# Swapping side chains in an antibody against a SWIM domain protein

Our target was zinc finger SWIM domain-containing protein 7 homolog isoform X1, from Oppia nitens.

Target sequence: MTSNCVQQLLEVLIEKIVKNDNKIADEVMENLVALFDTEMIEALELLDSDNVSKIVSNNNCRHIYQVESGEKSKTRPGRYFCLIDANYCSCDHFRKSLSDDSVLFCKHLIACKLSIAINSFKTITKTNEEMNDLWTKHILI

Starting antibody Fv, with heavy (HC) and light (LC) chains each numbered sequentially: VH: DVQLQESGPGLVKPSQSLSLTCTVTGYSITKYSTWNWIRQFPGNELEWMGYIDYDGDTIYNPSLKSRISITRDTSKNQFFLQLNPVTTEDTATYYCARPFTAYYGLGYWGQGTLVTVSA VL: DIKMTQSPSLMSASPGEKVTMTCSASSSGLNIYWYQQKPRSSPKPWIYLTSYLASGVPARFSGSGSGTSYSLTISSMEAEDAATYYCQQRRNGLSTFGAGTKLEIK

Structure prediction before any mutation:
């Protein structure tokens, strides 16, 4: 299945969630698992742990999504940044998929898209300067 | 970590009301999830009774629909079961539970509370 | 109405034996979930979405099935696996449990 087809199917499933009062019906969840397999399971764990944040600028002109994810052996979780409209994530798994000319949806990007669809995420306010720093460090590499 | 704890009277007389409380810590009952009641009969059979979700909407097992009410108090992070009237056939261990992910499989269970219905 | 039938209701296995228990639904449906319960404890999630092991579940466990027929398999029985296993199906927000399979160690 091509990446364009995967994106189109995901958009259909997301719309079904939104139209179902922002709730994931059982059949929609089954289709999401069929589409993304293990990445979907990992994305759901990120949602369950409340690890998705919407970062907004204090003038409310910009936003970016942060996903915290880490291994048990580390004292601090990794932080990954997602641009929803661009279908982009700063994680290595996503970046490698771009070099292979395959547009994969990593667990972080899937978690962000679902957290938006179910309207469940933390909100963090930052200054424009802090937003520029995040953008420079994690997006414009 | 999420923890659920059942509380309430262990003995109830037939024809009266059964009322139980589930106290939730480590997760807000107003975040995306469902808040479930399950009971286990003396023969070990499990029966899902119903849930109240994060919006306060309820779904009940049709076999109990005329007798069950599930409510919540978001300021105390608690949800409640009321079953009225009860008979001796309602003697069971009552659990509250929450799904692991977004309505999937009951991932977090309380330790259970035994309720005996007898004269 | 969903009706879940588990088979067998009781079984025994020696250490190292392969164990398979089944769960049948009255109608073709969504994925199912498995729970392990030991005496005086609440049920623990064991397998979700038919085949995905819950955190901490040993790799000797596996789940499979589709439509109306599902199974839980232990590739090599260990004493700690003695427990009662319940299946569950969810459809349209409603949940139904099977009657359970009690697994004993020989």
């Amino acid at each position: 299945m091509t990446s364009n087809c995967v994106q189109q199917l995901l958009e259909v499933l997301i719309e079904k969630i939104v139209k179902n009062d922002n709730k994931i019906a059982d059949e929609v969840m089954e289709n999401l698992v069929a589409l993304f397999d293990t990445e979907m399971i990992e994305a759901l764990e990120l949602l369950d742990s409340d690890n998705v944040s919407k970062i907004v600028s204090n003038n409310n002109c910009r936003h970016i999504y942060q996903v915290e994810s880490g291994e048990k052996s580390k004292t601090r979780p990794g932080r990954y940044f997602c641009l929803i409209d661009a279908n982009y994530c700063s994680c290595d798994h996503f970046r490698k998929s771009l070099s292979d000319d395959s547009v994969l949806f990593c667990k972080h990007l899937i978690a962000c898209k679902l957290s938006i669809a179910i309207n469940s995420f933390k909100t963090i306010t930052k200054t424009n300067e802090e937003m520029n720093d995040l953008w420079t460090k994690h997006i414009l590499i | 970590d999420v923890q659920l704890q059942e509380s309430g009277p262990g003995l109830v007389k037939p024809s009266q009301s059964l009322s139980l409380t589930c106290t939730v810590t480590g997760y807000s009952i107003t975040k995306y999830s469902t808040w479930n009641w399950i009971r286990q009969f003396p023969g070990n059979e499990l029966e899902w009774m119903g849930y109240i979700d994060y919006d306060g909407d309820t779904i009940y097992n049709p076999s109990l629909k005329s007798r069950i009410s599930i409510t919540r108090d978001t300021s105390k992070n608690q949800f409640f079961l009321q079953l009225n009237p009860v008979t001796t056939e309602d003697t069971a261990t009552y659990y509250c539970a929450r799904p692991f992910t977004a309505y999937y499989g009951l991932g977090y269970w309380g330790q259970g509370t035994l309720v005996t219905v007898s004269a | 109405d969903i009706k879940m039938t588990q088979s067998p209701s009781l079984m025994s296995a020696s250490p190292g034996e392969k164990v398979t228990m089944t769960c049948s639904a009255s109608s073709s449906g969504l994925n199912i979930y498995w729970y392990q319960q030991k005496p005086r404890s609440s049920p623990k999630p064991w397998i979700y979405l038919t085949s995905y092991l819950a955190s901490g579940v040993p790799a000797r466990f596996s789940g499979s099935g589709s439509g109306t027929s599902y199974s839980l398999t232990i590739s090599s029985m260990e004493a700690e696996d003695a427990a009662t296993y319940y299946c569950q199906q969810r459809r349209n927000g409603l949940s139904t449990f099977g009657a359970g399979t009690k697994l004993e160690i020989k």

All the structures and binding outcomes you will meet here were predicted by computation, and none was measured.

## 1. LC L30Y

We began in CDR-L1 with LC L30Y, and predicted affinity stayed about level. The leucine had rested against target E30. Tyrosine kept that contact and added a hydrogen bond to E30 through its own backbone, to no clear benefit. The starting antibody remained our baseline, the design to beat.

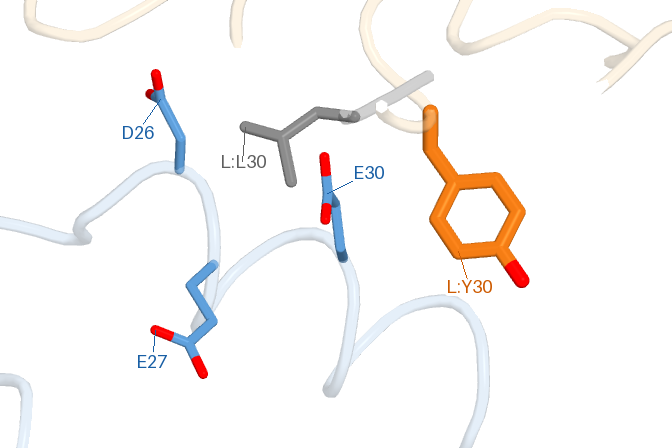
LC L30Y near target D26, E27 and E30, with the old side chain in gray, the new one in orange and target residues in blue. Here and below, any dashes link polar atoms that lie close in one sampled model; the text follows the consensus of the predictions, so the two can differ.

## 2. HC Y104F

With HC Y104F, in CDR-H3, the modelled interaction got stronger. Tyrosine had touched target M29 and L44, while phenylalanine reached V33 and I41 as well. Notice that all of these are hydrophobic. Removing the polar hydroxyl probably let the ring settle more fully into that greasy patch. This design became the baseline.

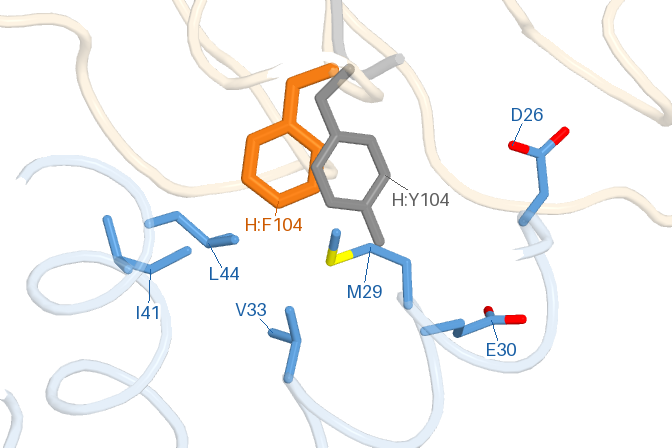
HC Y104F among target D26, M29, E30, V33, I41 and L44.

## 3. LC R90Y

LC R90Y, in CDR-L3, gave a poorer predicted binder. Arginine had lain against target D26 and formed a salt bridge with it. Neutral tyrosine kept only the packing, so the charge seemed to matter. A backbone hydrogen bond from LC N92 to target D26 also disappeared, as did the salt bridge between HC D57 and target K23. The arginine stayed.

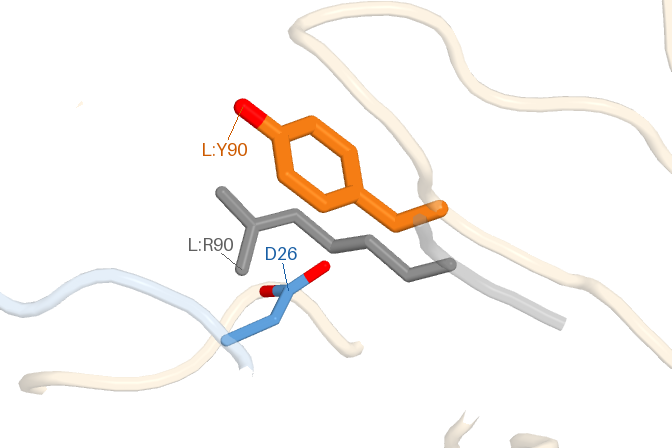
LC R90Y beside target D26.

## 4. HC T101L

Back in CDR-H3, HC T101L raised predicted affinity. Threonine had contacted target L44 and D48, and leucine extended that footprint to E45, although neighbouring HC F100 lost its own contact with E45. A longer nonpolar side chain plausibly covered this helix better, since even glutamate offers a carbon stem to lean on. The swap joined HC Y104F in the baseline.

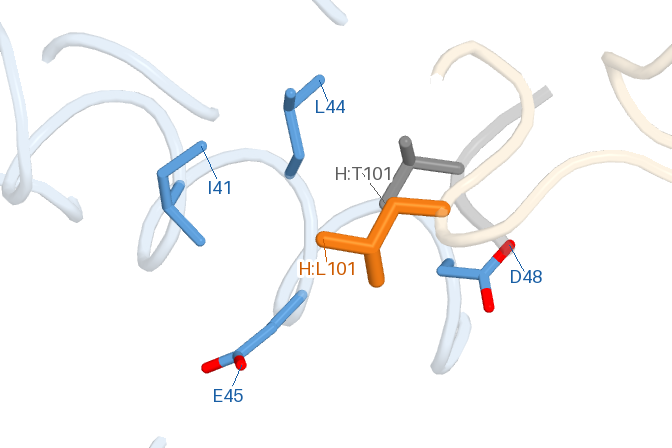
HC T101L with target I41, L44, E45 and D48.

## 5. HC Y27W

Next came HC Y27W in CDR-H1, and the modelled interaction weakened. Tyrosine had both touched target D48 and hydrogen-bonded to it. Tryptophan spread across target D48 and D50 but made no such bond. The extra surface apparently could not repay that loss, and the swap was dropped.

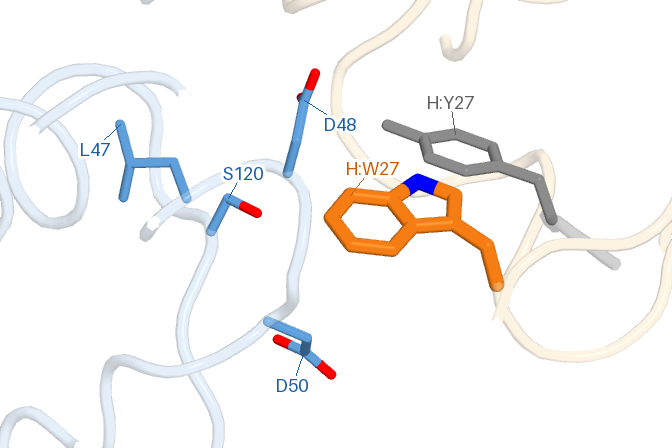
HC Y27W near target L47, D48, D50 and S120.

## 6. HC Y27F

What about HC Y27F at the same site? Predicted affinity fell. Phenylalanine lost the hydrogen bond and only grazed target D48. With the tryptophan result, this pointed to the tyrosine hydroxyl as the useful feature. The same chemical change had helped at HC 104, but there the ring faced a hydrophobic patch, and here it faced an acid. The baseline kept HC Y27.

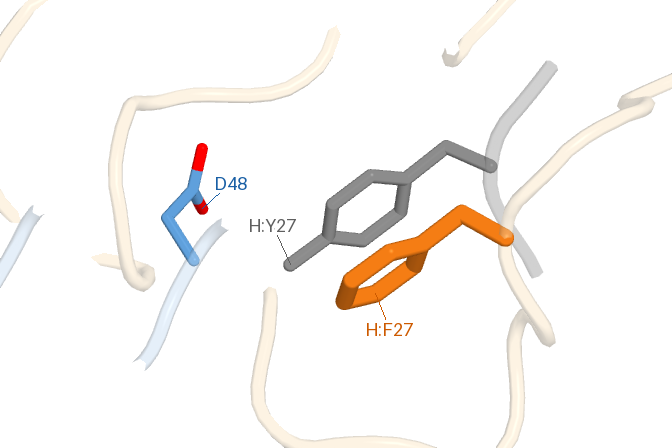
HC Y27F beside target D48.

## 7. HC Y32V

HC Y32V, also in CDR-H1, made a better predicted binder. Tyrosine had packed against target K23 and I118 and hydrogen-bonded to the backbone of I24, whereas valine merely brushed I118 and S120. So the contacts did not explain the gain. Perhaps the bulky ring had carried a cost in crowding, but that was only a guess. The baseline now held HC Y32V+T101L+Y104F.

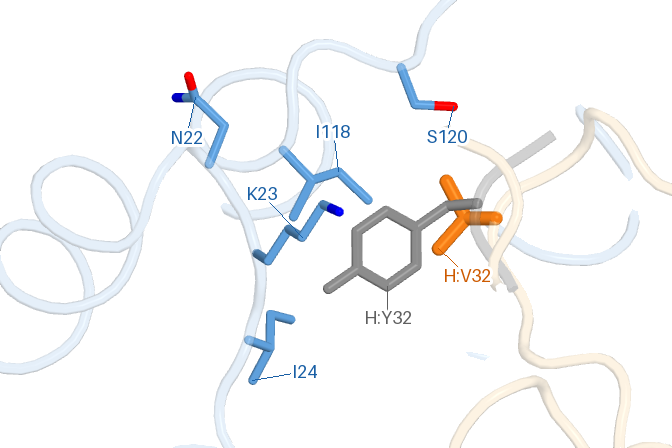
HC Y32V with target N22, K23, I24, I118 and S120.

## 8. HC F100P

With HC F100P in CDR-H3, predicted affinity fell sharply. In the baseline, this phenylalanine had no consistent contact with the target. Proline touched target D48, but HC Y27 let go of that residue and HC K31 lost its hydrogen bond to the D48 backbone. HC D55 also came close to the like-charged target D21.

New contacts, from HC L101 to target L47 and HC Y108 to target D48, did not compensate. The ring may have been supporting the shape of the loop, and it was retained.

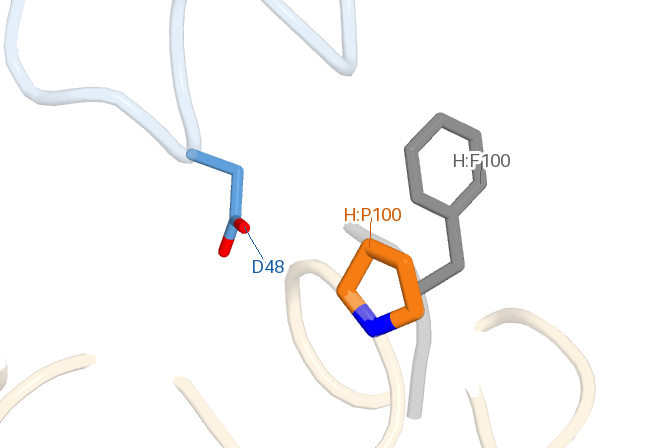
HC F100P near target D48, with the old binder laid onto the new pose.

## 9. HC P99A

One residue earlier, HC P99A left the modelled interaction far weaker. Neither proline nor alanine held a steady contact with the target, yet the antibody shifted its pose. HC Y27 and HC K31 lost their hydrogen bonds to target D48. In exchange, HC R98 bonded to the D48 backbone, HC V32 met target S120 and HC F100 met target L47. Proline restricts the backbone, so it had probably held CDR-H3 in a useful shape. The baseline stood.

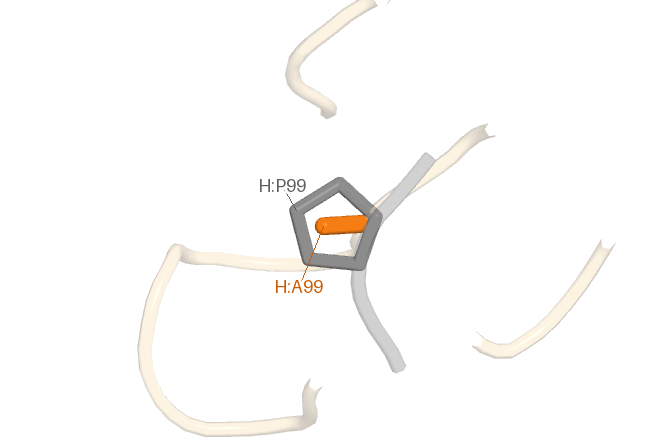
HC P99A with the old binder laid onto the new pose and no target residue near enough to draw.

## 10. LC G29Y

Over in CDR-L1, LC G29Y left predicted affinity essentially unchanged. For all its added bulk, tyrosine only skimmed target E30, just as glycine had. LC L30 lost its packing against E30, while HC K31 gained some against target D50. The swap was not carried forward.

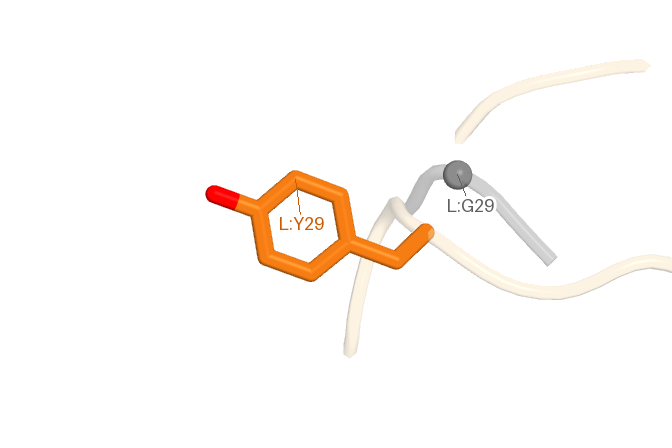
LC G29Y, with no target residue near enough to draw.

## 11. LC L30Y

LC L30Y then returned on the updated baseline and gave a comparable predicted binder. This time the ring lay across target D26, E27 and E30, where leucine had met E30 alone. Covering more of this acidic surface seemed to earn little, and leucine stayed.

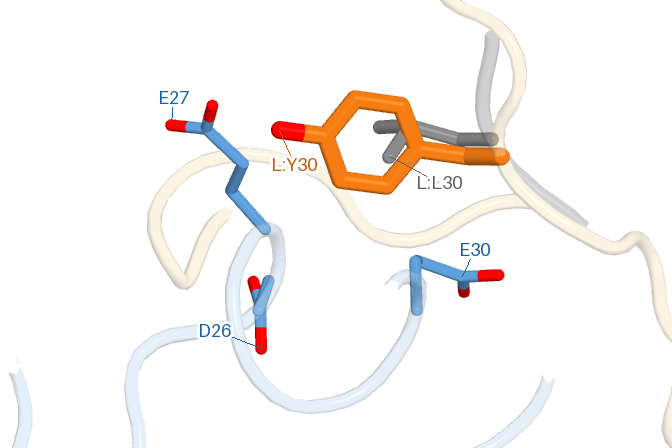
LC L30Y alongside target D26, E27 and E30.

## 12. LC T50V

After LC T50V, in CDR-L2, the modelled interaction was about as strong as before. Neither residue made lasting contact with the target. The two are similar in shape, so trading a hydroxyl for a methyl presumably disturbed little. The baseline did not change.

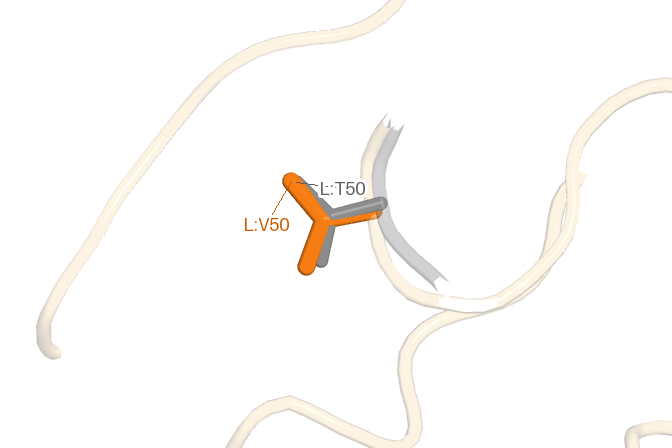
LC T50V, with no target residue within drawing distance.

## 13. HC K31Y

HC K31Y, in CDR-H1, lowered predicted affinity. Lysine had formed a salt bridge with target D50 and a hydrogen bond to the backbone of D48. Tyrosine simply leaned on D50. New hydrogen bonds linked HC Y54 to the backbone of target I118, and the HC A102 backbone to target D48, but they were not enough. As at LC 90, an acidic partner appeared to prefer a positive charge to a ring. Lysine was kept.

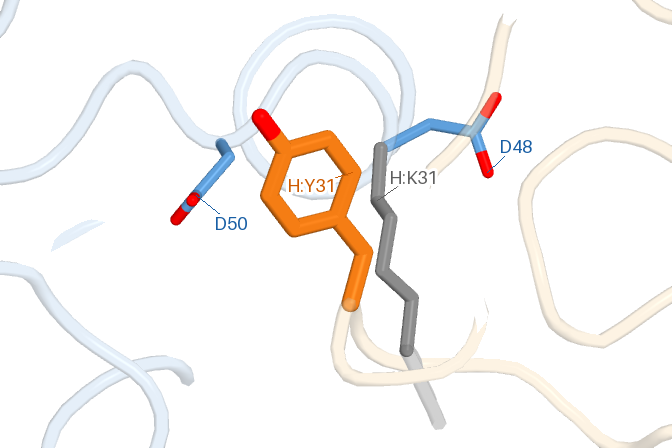
HC K31Y next to target D48 and D50.

## 14. HC L101V

HC L101V, in CDR-H3, produced a much poorer predicted binder. Like the original threonine, valine touched target L44 and D48 but missed E45, which HC F100 picked up again. HC Y27 and HC K31 also lost their hydrogen bonds to target D48. Valine and threonine are both short and branch close to the backbone, which suggested that leucine's reach and shape mattered beyond its being nonpolar. Leucine remained.

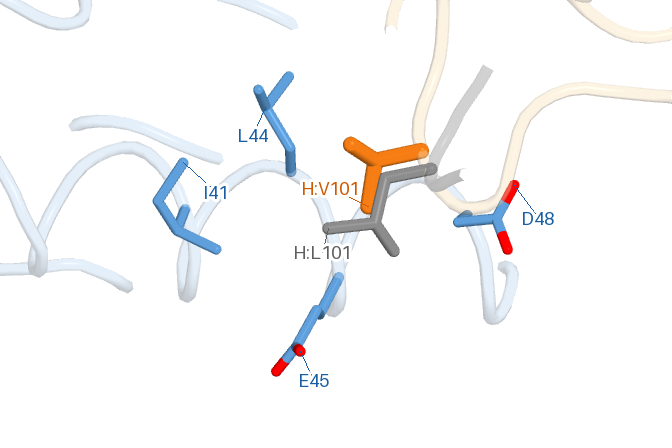
HC L101V with target I41, L44, E45 and D48.

## 15. LC L30N

With LC L30N, predicted affinity hardly moved. Asparagine kept leucine's contact with target E30 and added a hydrogen bond to it through its own backbone. Aliphatic, aromatic and polar side chains had now all fared alike at this CDR-L1 position, and the baseline was left alone.

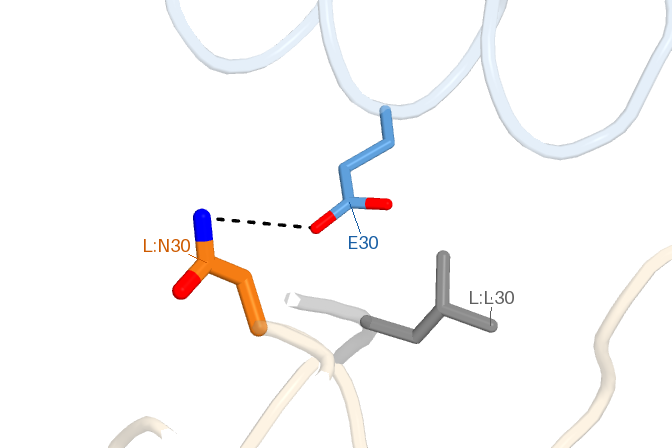
LC L30N beside target E30.

## 16. HC F100A

HC F100A, in CDR-H3, made the modelled interaction much weaker. Phenylalanine had lacked a steady target contact, and alanine only just reached target D48. The losses lay elsewhere: HC K31 no longer bonded to the D48 backbone, and HC Y103 came away from target L44. As with proline, the likeliest reading was that the large ring helped position other residues. The swap was discarded.

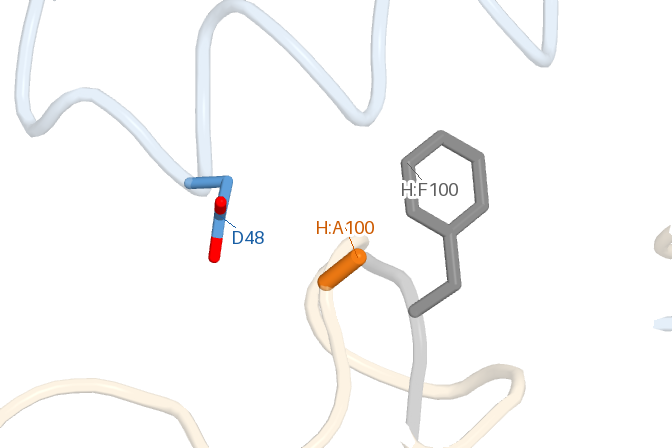
HC F100A near target D48.

## What this target wanted from a binder

The best design overall was HC Y32V+T101L+Y104F, a far better predicted binder than the starting antibody, with a confidently modelled interface.

Final sequence: VH: DVQLQESGPGLVKPSQSLSLTCTVTGYSITKVSTWNWIRQFPGNELEWMGYIDYDGDTIYNPSLKSRISITRDTSKNQFFLQLNPVTTEDTATYYCARPFLAYFGLGYWGQGTLVTVSA VL: DIKMTQSPSLMSASPGEKVTMTCSASSSGLNIYWYQQKPRSSPKPWIYLTSYLASGVPARFSGSGSGTSYSLTISSMEAEDAATYYCQQRRNGLSTFGAGTKLEIK

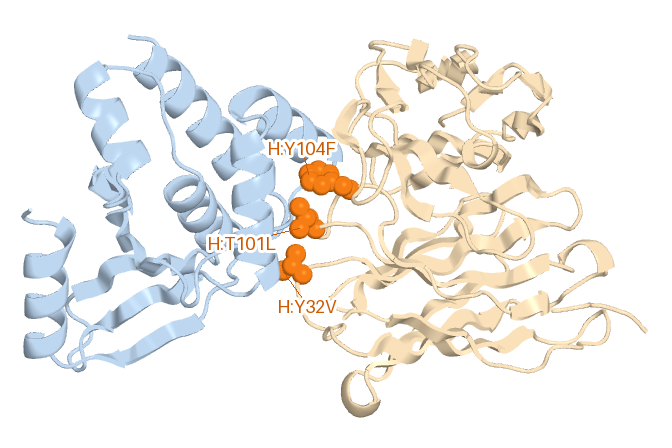
The whole final complex, with the target in pale blue, the binder in pale orange and the side chains of HC Y32V+T101L+Y104F as orange spheres.

So what did the predictions favor? In CDR-H3, they favored hydrophobic side chains of the proper reach: phenylalanine at HC 104 against target M29, V33, I41 and L44, and leucine at HC 101 along target L44, E45 and D48. HC Y103 and LC Y52 added aromatic packing nearby, though neither was varied.

Around that patch, they favored specific polar partners for the target's acids: a tyrosine hydroxyl at HC 27 for D48, lysine at HC 31 for D50 and arginine at LC 90 for D26. Target K23 was met by the aspartates at HC 53, 55 and 57, which also went untested. Behind the contacts, the models preferred proline at HC 99 and phenylalanine at HC 100, probably as loop supports, and valine over tyrosine at HC 32.

The predictions argued against trading those salt bridges for rings, replacing HC Y27 with another aromatic, shortening HC L101, or assuming that a residue without target contacts was free to change. The swaps at LC 29, 30 and 50 made little difference to predicted affinity, even when they added contacts.